The binder covers a patch of HypA, a hydrogenase maturation factor from Helicobacter, where a helix lies beside the strand that ends the chain. This surface mixes hydrophobic side chains with charged ones and exposes backbone groups along the strand. Every structure and binding effect described here is a prediction from computation, not a measurement.

Target sequence: MHEYSVVTALLEQCDHYALESSAREIERVVVGIGEHSGIESALLQSAFETFKEESIYAKHAHLEIQIQPIMLACSSCGTSSTPEEQSYATCPKCASKSVRITQGRDMLLLRLEMLE

Starting binder, a 71-residue minibinder: QPPLTLAQAIRYLLRLARRRGATRTRIVIDIKPHPDGYYDYNIYVYYYDDDYDDYDYYYYRVRERARRLFQ

The predicted pose of the binder on its target:
């Protein structure tokens, strides 16, 4: 399952930060899920609950999921914005076609709360 | 003062909390991504001060290249 692979990678990254912090336990993991990432929140939550049982640091952790909208960055006017009318190729402020998607296609680790 | 790495910043904030005699500490790393491929790590070390019966914190911000996750 795709969500199983994603959770395994998430927990590996969380373990890395716990080790760098000399933490004993992770209490909370906050992730951002892009609205166009292809990741289903309910499946991700279920996978996390399953795989956290095998983690030394995250065995009792809570996962919080935040859905992240698509964001555009315009290189012509410098504006960061949400798309209008499902247009991902045009800056809604200046109409330039020099835009790129900067958020909403990926899963991101946003926050880690740990005990020392 | 040269900027600290993430690990150095965490250890620095933990040292500050220990100097105050902290008996309970929590570490919060809040990660803010930027379009250029770097991340701002906002590091909070919260501690409980038995003398005041209250929580306080130390803060440090580190900017580093993102660790690859889901790419």
């Amino acid at each position: 399952m795709h969500e199983y692979s994603v959770v395994t990678a998430l927990l590996e990254q969380c373990d890395h930060y716990a080790l760098e912090s000399s933490a004993r336990e992770i209490e909370r993991v906050v992730v951002g899920i892009g609205e166009h990432s292809g990741i289903e929140s309910a499946l991700l939550q279920s996978a996390f609950e399953t795989f956290k049982e095998e983690s030394i640091y995250a065995k009792h952790a809570h996962l919080e999921i935040q859905i992240q909208p698509i964001m555009l960055a315009c290189s012509s006017c410098g504006t960061s914005s949400t798309p209008e009318e499902q247009s991902y190729a045009t800056c809604p402020k200046c109409a330039s076609k020099s835009v790129r998607i900067t958020q909403g296609r990926d899963m991101l680790l946003l926050r880690l709360e740990m005990l020392e | 003062q040269p900027p600290l790495t993430l690990a150095q910043a965490i250890r620095y904030l933990l040292r500050l909390a220990r100097r105050r005699g902290a008996t309970r500490t929590r570490i919060v790393i809040d990660i803010k991504p930027h379009p250029d491929g770097y991340y701002d790590y906002n590091i909070y070390v919260y501690y409980y001060d038995d003398d005041y019966d209250d929580y306080d914190y130390y803060y440090y911000r580190v900017r580093e290249r993102a660790r690859r996750l889901f790419q």

The binder's first strand pairs with target Leu110, Leu112, Met114 and Glu116, while its first helix rests against target Tyr17 and Ser21. Each step alters the incumbent, the best design so far, and is compared with it. Residues belong to the binder unless labelled as the target's.

## Step 1: positions 28 and 36

Val28Ala with Asp36Asn is predicted to leave binding about the same. Alanine gives up most of valine's packing on target Arg111 and Glu113, and loop residue 36 loses a marginal contact with target Arg100. A new salt bridge from Asp30 to target Arg111 may compensate. The starting design remains the incumbent.

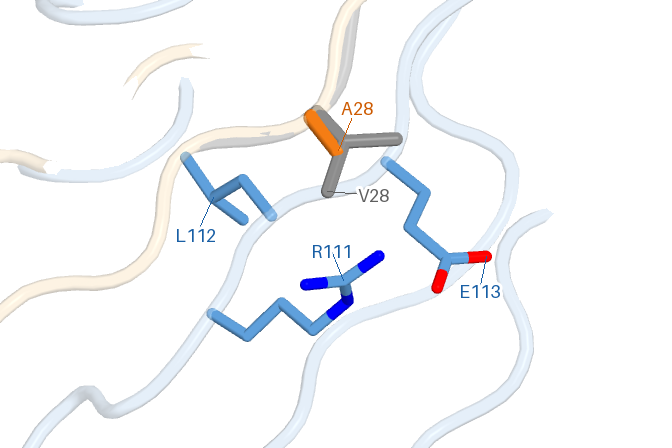
Val28Ala beside target Arg111, Leu112 and Glu113, with the old side chain gray, the new one orange and target residues blue. Throughout, dashed lines are the polar contacts of just the one model drawn; the text counts only contacts that most of the models share.

## Step 2: positions 7, 30 and 67

Ala7Ser, Asp30Glu and Arg67Trp make little difference to predicted binding and are dropped. The longer Glu30 forms a salt bridge with target Arg111. In the loop, tryptophan packs on target His16 but sacrifices arginine's hydrogen bond there and its salt bridge to target Glu20, so gains and losses may cancel. Position 7 stays peripheral.

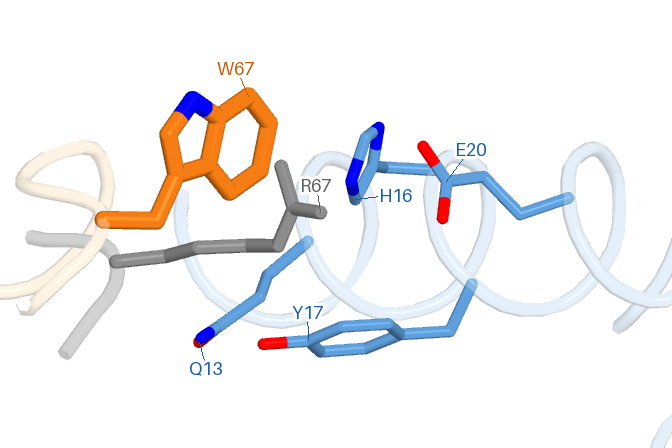
Arg67Trp near target Gln13, His16, Tyr17 and Glu20.

## Step 3: positions 35 and 69

With Pro35Tyr and Leu69Gln, predicted binding holds level, and the incumbent stands. Tyr35 packs on target Arg100 in place of a backbone hydrogen bond, while Gln69 loses leucine's contact with target Gln13. Neither original loop contact appears essential.

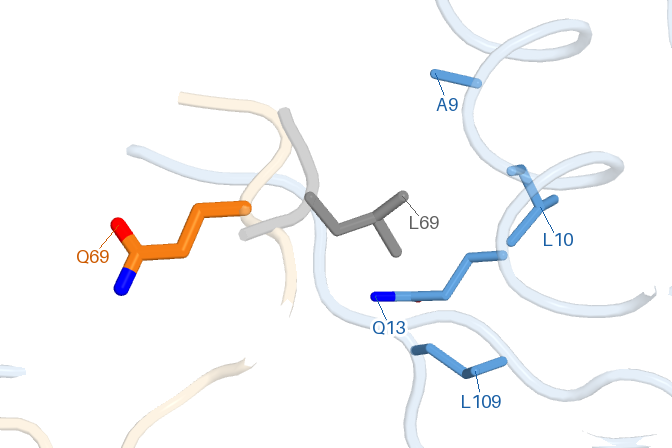
Leu69Gln near target Ala9, Leu10, Gln13 and Leu109.

## Step 4: positions 14 and 24

Leu14Lys with Arg24Ile is predicted to boost binding. On the helix, leucine merely packed on target Glu116, whereas lysine forms a salt bridge with it and hydrogen-bonds to the backbone of target Ser21. A flexible, positive side chain plausibly suits this acidic chain end. On the strand, Ile24 packs on target Glu116 where arginine had no steady contact, and Asp30 gains a salt bridge to target Arg111. The credit cannot be divided, and both changes enter the incumbent.

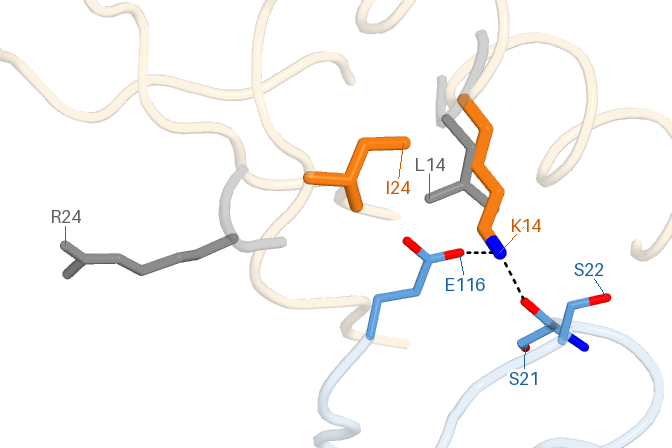
Leu14Lys and Arg24Ile with target Ser21, Ser22 and Glu116.

## Step 5: positions 27 and 70

Ile27Phe and Phe70Leu together are predicted to diminish binding and are discarded. Phe27 keeps isoleucine's contacts with target Ser21 and Met114 and also reaches target Ala23 and Glu116, but Thr25 loses its backbone hydrogen bond to target Glu116. Since Leu70 preserves the loop's packing on target Val6 and Met107, the likelier cause is a bulky ring prying the paired strands apart.

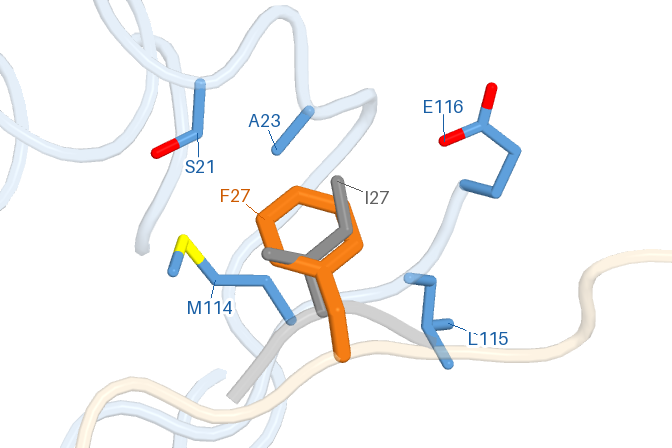
Ile27Phe among target Ser21, Ala23, Met114 and Glu116.

## Step 6: positions 6 and 29

Predicted binding scarcely moves with Leu6Phe and Ile29Leu, so neither is kept. Both residues still pack on target Tyr17. Phe6 extends to target Glu20, and Leu29 shifts its packing from target Met114 to target Leu112 with backbone pairing intact. These hydrophobic replacements seem to be tolerated.

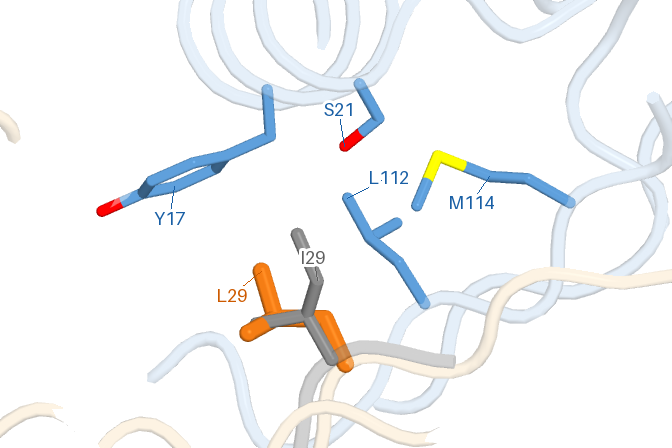
Ile29Leu among target Tyr17, Ser21, Leu112 and Met114.

## Step 7: positions 26 and 29

The pairing of Arg26Tyr with Ile29Arg is predicted to diminish binding, leaving the incumbent in place. Tyr26 exchanges a salt bridge with target Glu27 for a hydrogen bond and packing. Arg29 hydrogen-bonds to target Tyr17 and the backbone of target Leu109, but loses isoleucine's packing on target Met114. Placing a charge in this hydrophobic seam may cost more than the new bonds repay, although neither change is tested alone.

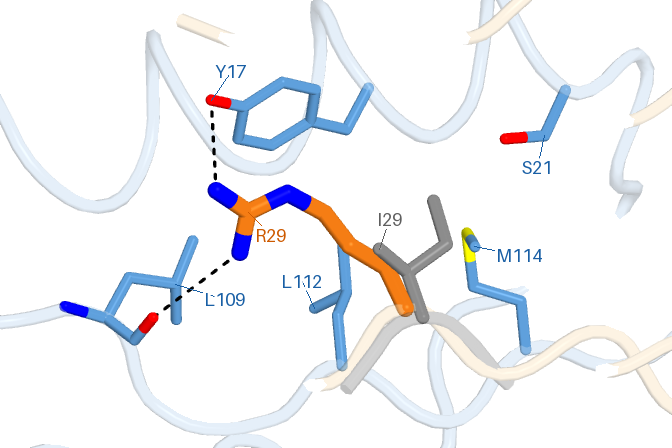
Ile29Arg among target Tyr17, Leu109, Leu112 and Met114.

## Step 8: positions 25 and 70

Thr25Asn and Phe70Ser have no clear effect on predicted binding and are set aside. Asn25 retains the bond to target Glu116, which runs through the backbone. Serine abandons most of the ring's packing on target Val6 and Met107, suggesting that this loop contact contributes little.

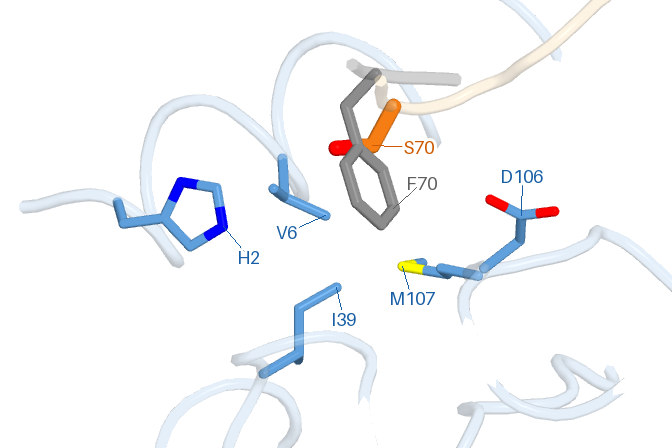
Phe70Ser near target Val6, Asp106 and Met107.

## Step 9: positions 26 and 69

Arg26Met with Leu69Thr is likewise predicted to be neutral, and the incumbent stays. Met26 packs on target Glu113, giving up the salt bridge to target Glu27 and contact with target Leu115. The smaller Thr69 loses leucine's packing on target Gln13, Leu108 and Leu109. Both original side chains thus look replaceable.

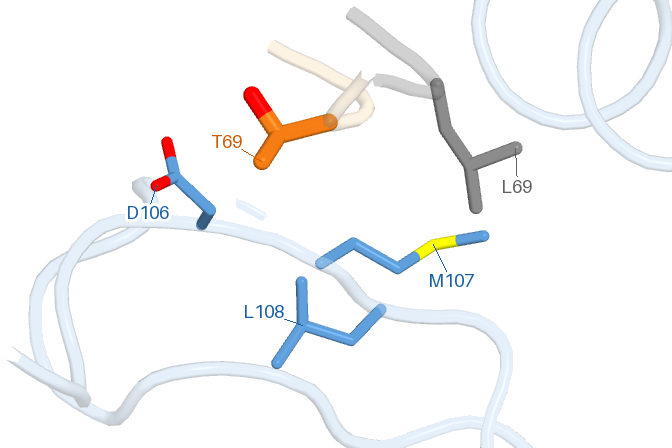
Leu69Thr near target Asp106, Met107 and Leu108, with the old binder laid onto the new pose.

## Step 10: positions 29, 66 and 70

Together, Ile29Leu, Ala66Arg and Phe70Asn are predicted to boost binding, and all are carried forward. Leu29 preserves the packing on target Tyr17 and Met114, while Asn70 largely withdraws from the target. Arg66 reaches from the loop to form a salt bridge with target Glu20, where alanine had no steady contact. That charge pairing is a plausible contributor, but it is not isolated, and Lys14, Ile27 and Ile31 also gain contacts.

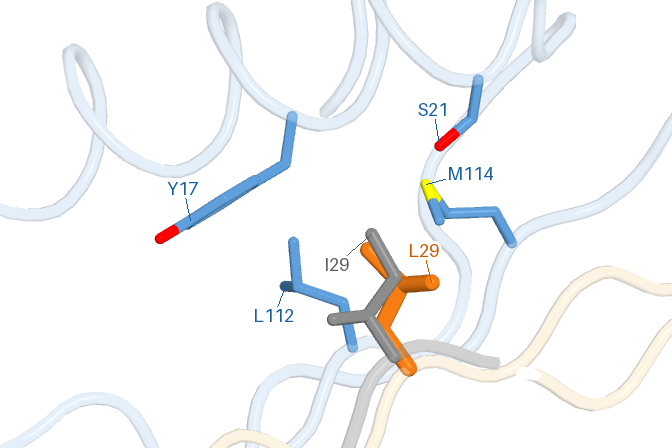
Ile29Leu with target Tyr17, Ser21, Leu112 and Met114.

## Step 11: positions 10, 56 and 67

Ile10Val, Asp56Tyr and Arg67Pro leave predicted binding much as it was and are not adopted. The shorter valine still packs on target Ser21. Positions 56 and 67 have no steady target contact before or after; in this incumbent, Arg66 supplies the salt bridge to target Glu20.

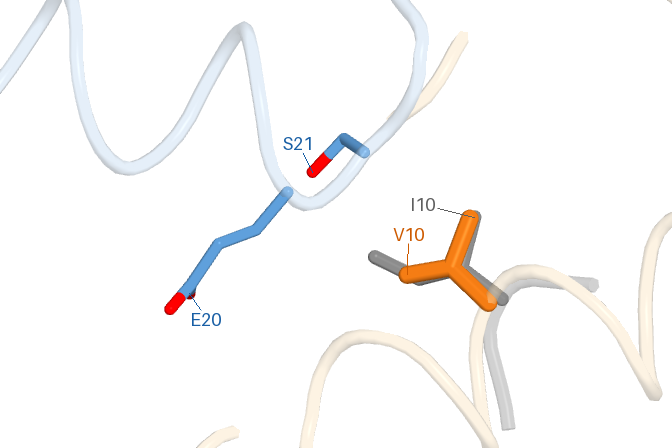
Ile10Val beside target Glu20 and Ser21.

## Step 12: positions 10 and 40

Combining Ile10Val with Asp40Arg gives no predicted gain or loss, so the incumbent is retained. Val10 again rests on target Ser21. The charge reversal on the second strand finds no steady target partner, which probably explains its lack of effect.

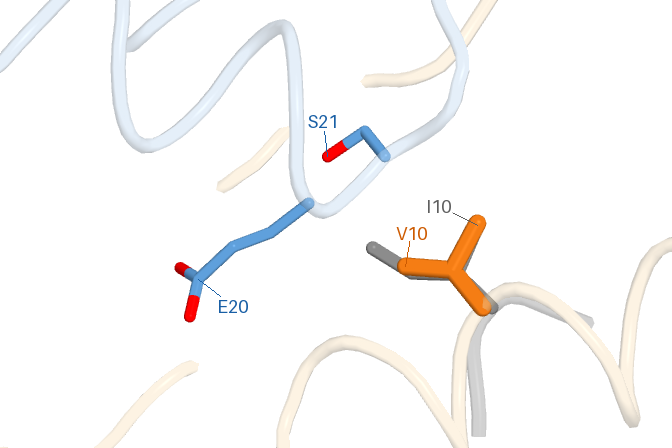
Ile10Val next to target Glu20 and Ser21.

## Step 13: positions 6, 31 and 36

Leu6Phe, Ile31Tyr and Asp36Tyr are predicted to diminish binding sharply and are rejected. Phe6 makes the contacts tolerated in step 6, and residue 36 stays clear of the target, so suspicion falls on Tyr31. It keeps its backbone bond to target Leu110 but loses isoleucine's packing on target Tyr17. Nearby, Leu29 loses contact with target Met114 and Pro33 with target Leu108, as though the ring unsettles the strand.

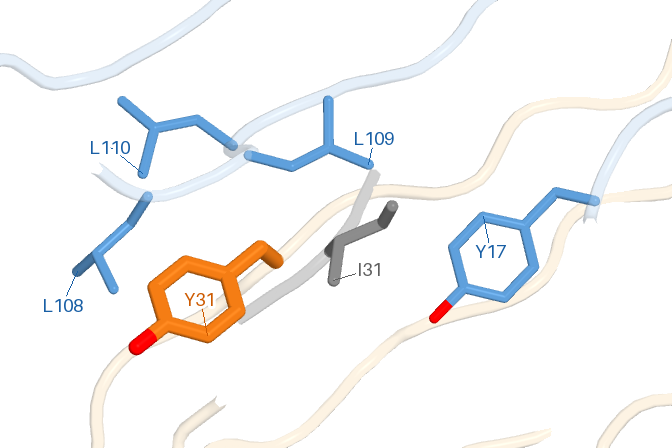
Ile31Tyr among target Tyr17, Leu108, Leu109 and Leu110.

## Step 14: positions 12, 34 and 63

For Tyr12Leu, His34Leu and Arg63Glu, predicted binding is essentially unchanged, and none is kept. These positions, on the helix and the first and third strands, make no steady target contact with either the old or the new side chains.

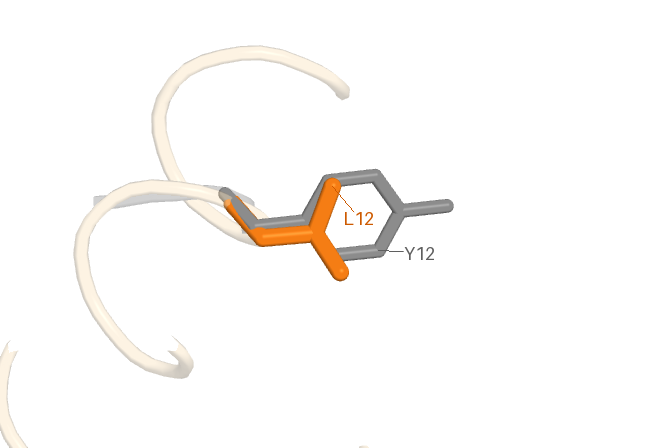
Tyr12Leu, with no target residue close enough to be drawn.

## Step 15: positions 31 and 69

Ile31Trp with Leu69His is predicted to diminish binding, and the incumbent survives. Residue 69 has no steady contact in either form. Tryptophan retains packing on target Tyr17 and Leu109 and spreads along the target strand, yet Tyr41 loses its hold on target Tyr17 and Arg18 its salt bridge to target Glu116. Taken with step 13, this suggests that a large ring at position 31 displaces useful neighbouring contacts.

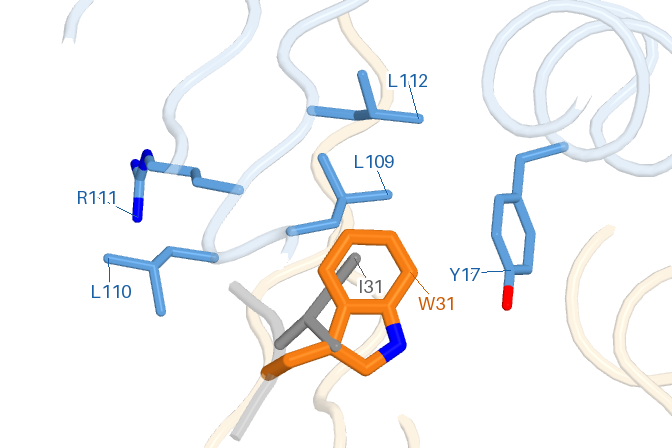
Ile31Trp among target Tyr17, Leu109, Leu110, Arg111 and Leu112.

## Step 16: positions 10 and 63

Ile10Val and Arg63Glu are predicted to leave binding roughly unaltered and are passed over. Valine maintains the packing on target Ser21, and residue 63 still has no steady partner. Position 10 appears to accept either branched side chain.

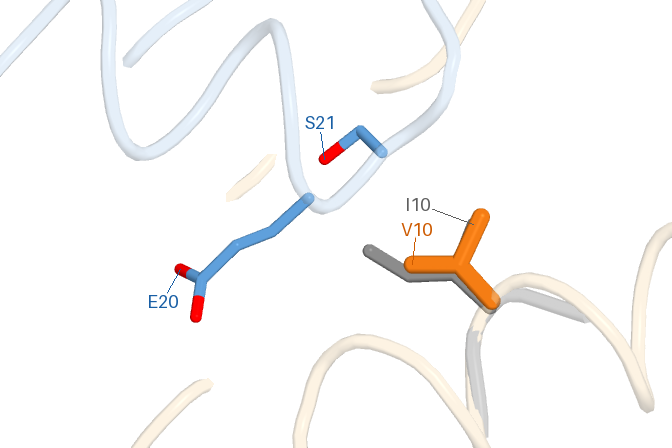
Ile10Val alongside target Glu20 and Ser21.

## Step 17: positions 14, 18 and 25

Lys14Asn, Arg18Lys and Thr25Tyr are predicted to diminish binding greatly, and all are discarded. The short, neutral Asn14 keeps a hydrogen bond to the backbone of target Ser21 but loses target Ser22 and the salt bridge to target Glu116. Lys18, though positive, fails to reproduce arginine's bridge to that glutamate. Tyr25 preserves its backbone bond, so the helix's lost charge pairing is the likeliest explanation.

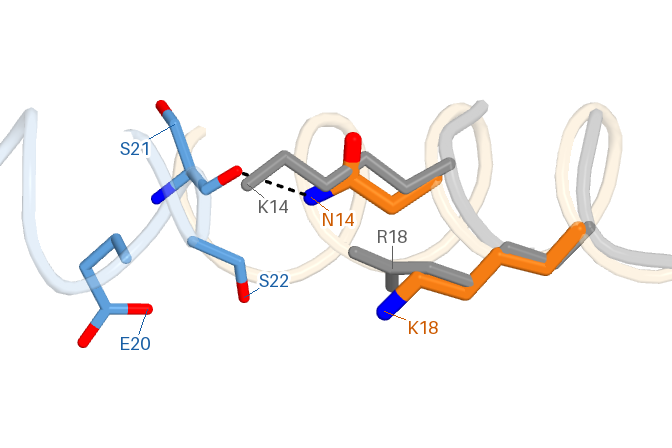
Lys14Asn and Arg18Lys near target Glu20, Ser21 and Ser22, with the old binder laid onto the new pose.

## Step 18: positions 27, 30 and 66

Ile27Thr, Asp30Gln and Arg66Ile are predicted to diminish binding and are not retained. The smaller, polar Thr27 hydrogen-bonds to target Glu116 but no longer packs on target Ser21. Neutral side chains at 30 and 66 remove the salt bridges to target Arg111 and Glu20, and Arg18 loses its bridge to target Glu116. Any of these losses could contribute.

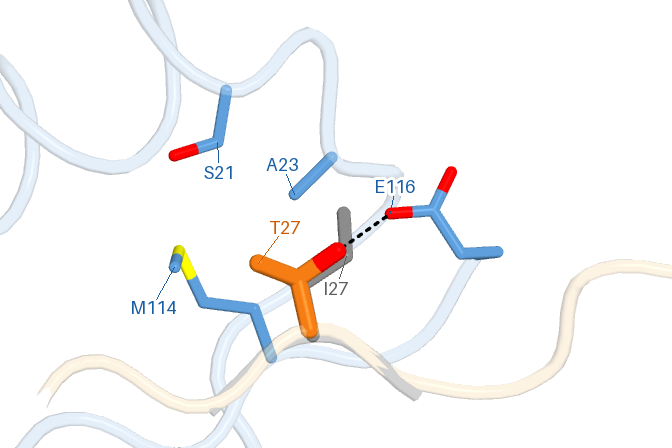
Ile27Thr among target Ser21, Ala23, Met114 and Glu116.

## What the target asks of a binder

The best design is the incumbent from step 10, carrying Leu14Lys, Arg24Ile, Ile29Leu, Ala66Arg and Phe70Asn. It is predicted to bind far better than the start, with a confidently modelled interface.

Final binder: QPPLTLAQAIRYLKRLARRRGATITRIVLDIKPHPDGYYDYNIYVYYYDDDYDDYDYYYYRVRERRRRLNQ

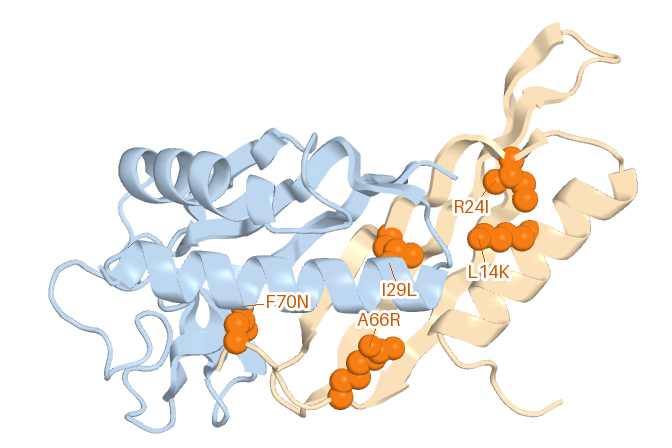
The final complex, with the target pale blue, the binder pale orange and side chains that differ from the start as orange spheres.

The predictions favor a strand that pairs through positions 25, 27, 29 and 31 with the target's last strand. Medium-sized aliphatic residues suit the seam beside target Tyr17, Ser21 and Met114: isoleucine at 27 and 31, and leucine or isoleucine at 29. Leu6, Tyr41 and isoleucine or valine at 10 complete the packing on the target helix.

Around this core, they favor complementary charges: Lys14 and Arg18 at target Glu116, with Ile24 packed alongside, Arg66 at target Glu20, and an acid at 30 facing target Arg111. Positions 26, 28, 67, 69 and 70 seem more forgiving. Although every change was tested in combination, the predictions argue against aromatic rings at 27 or 31, polar or charged replacements at 27 or 29, and stripping the salt bridges from target Glu116.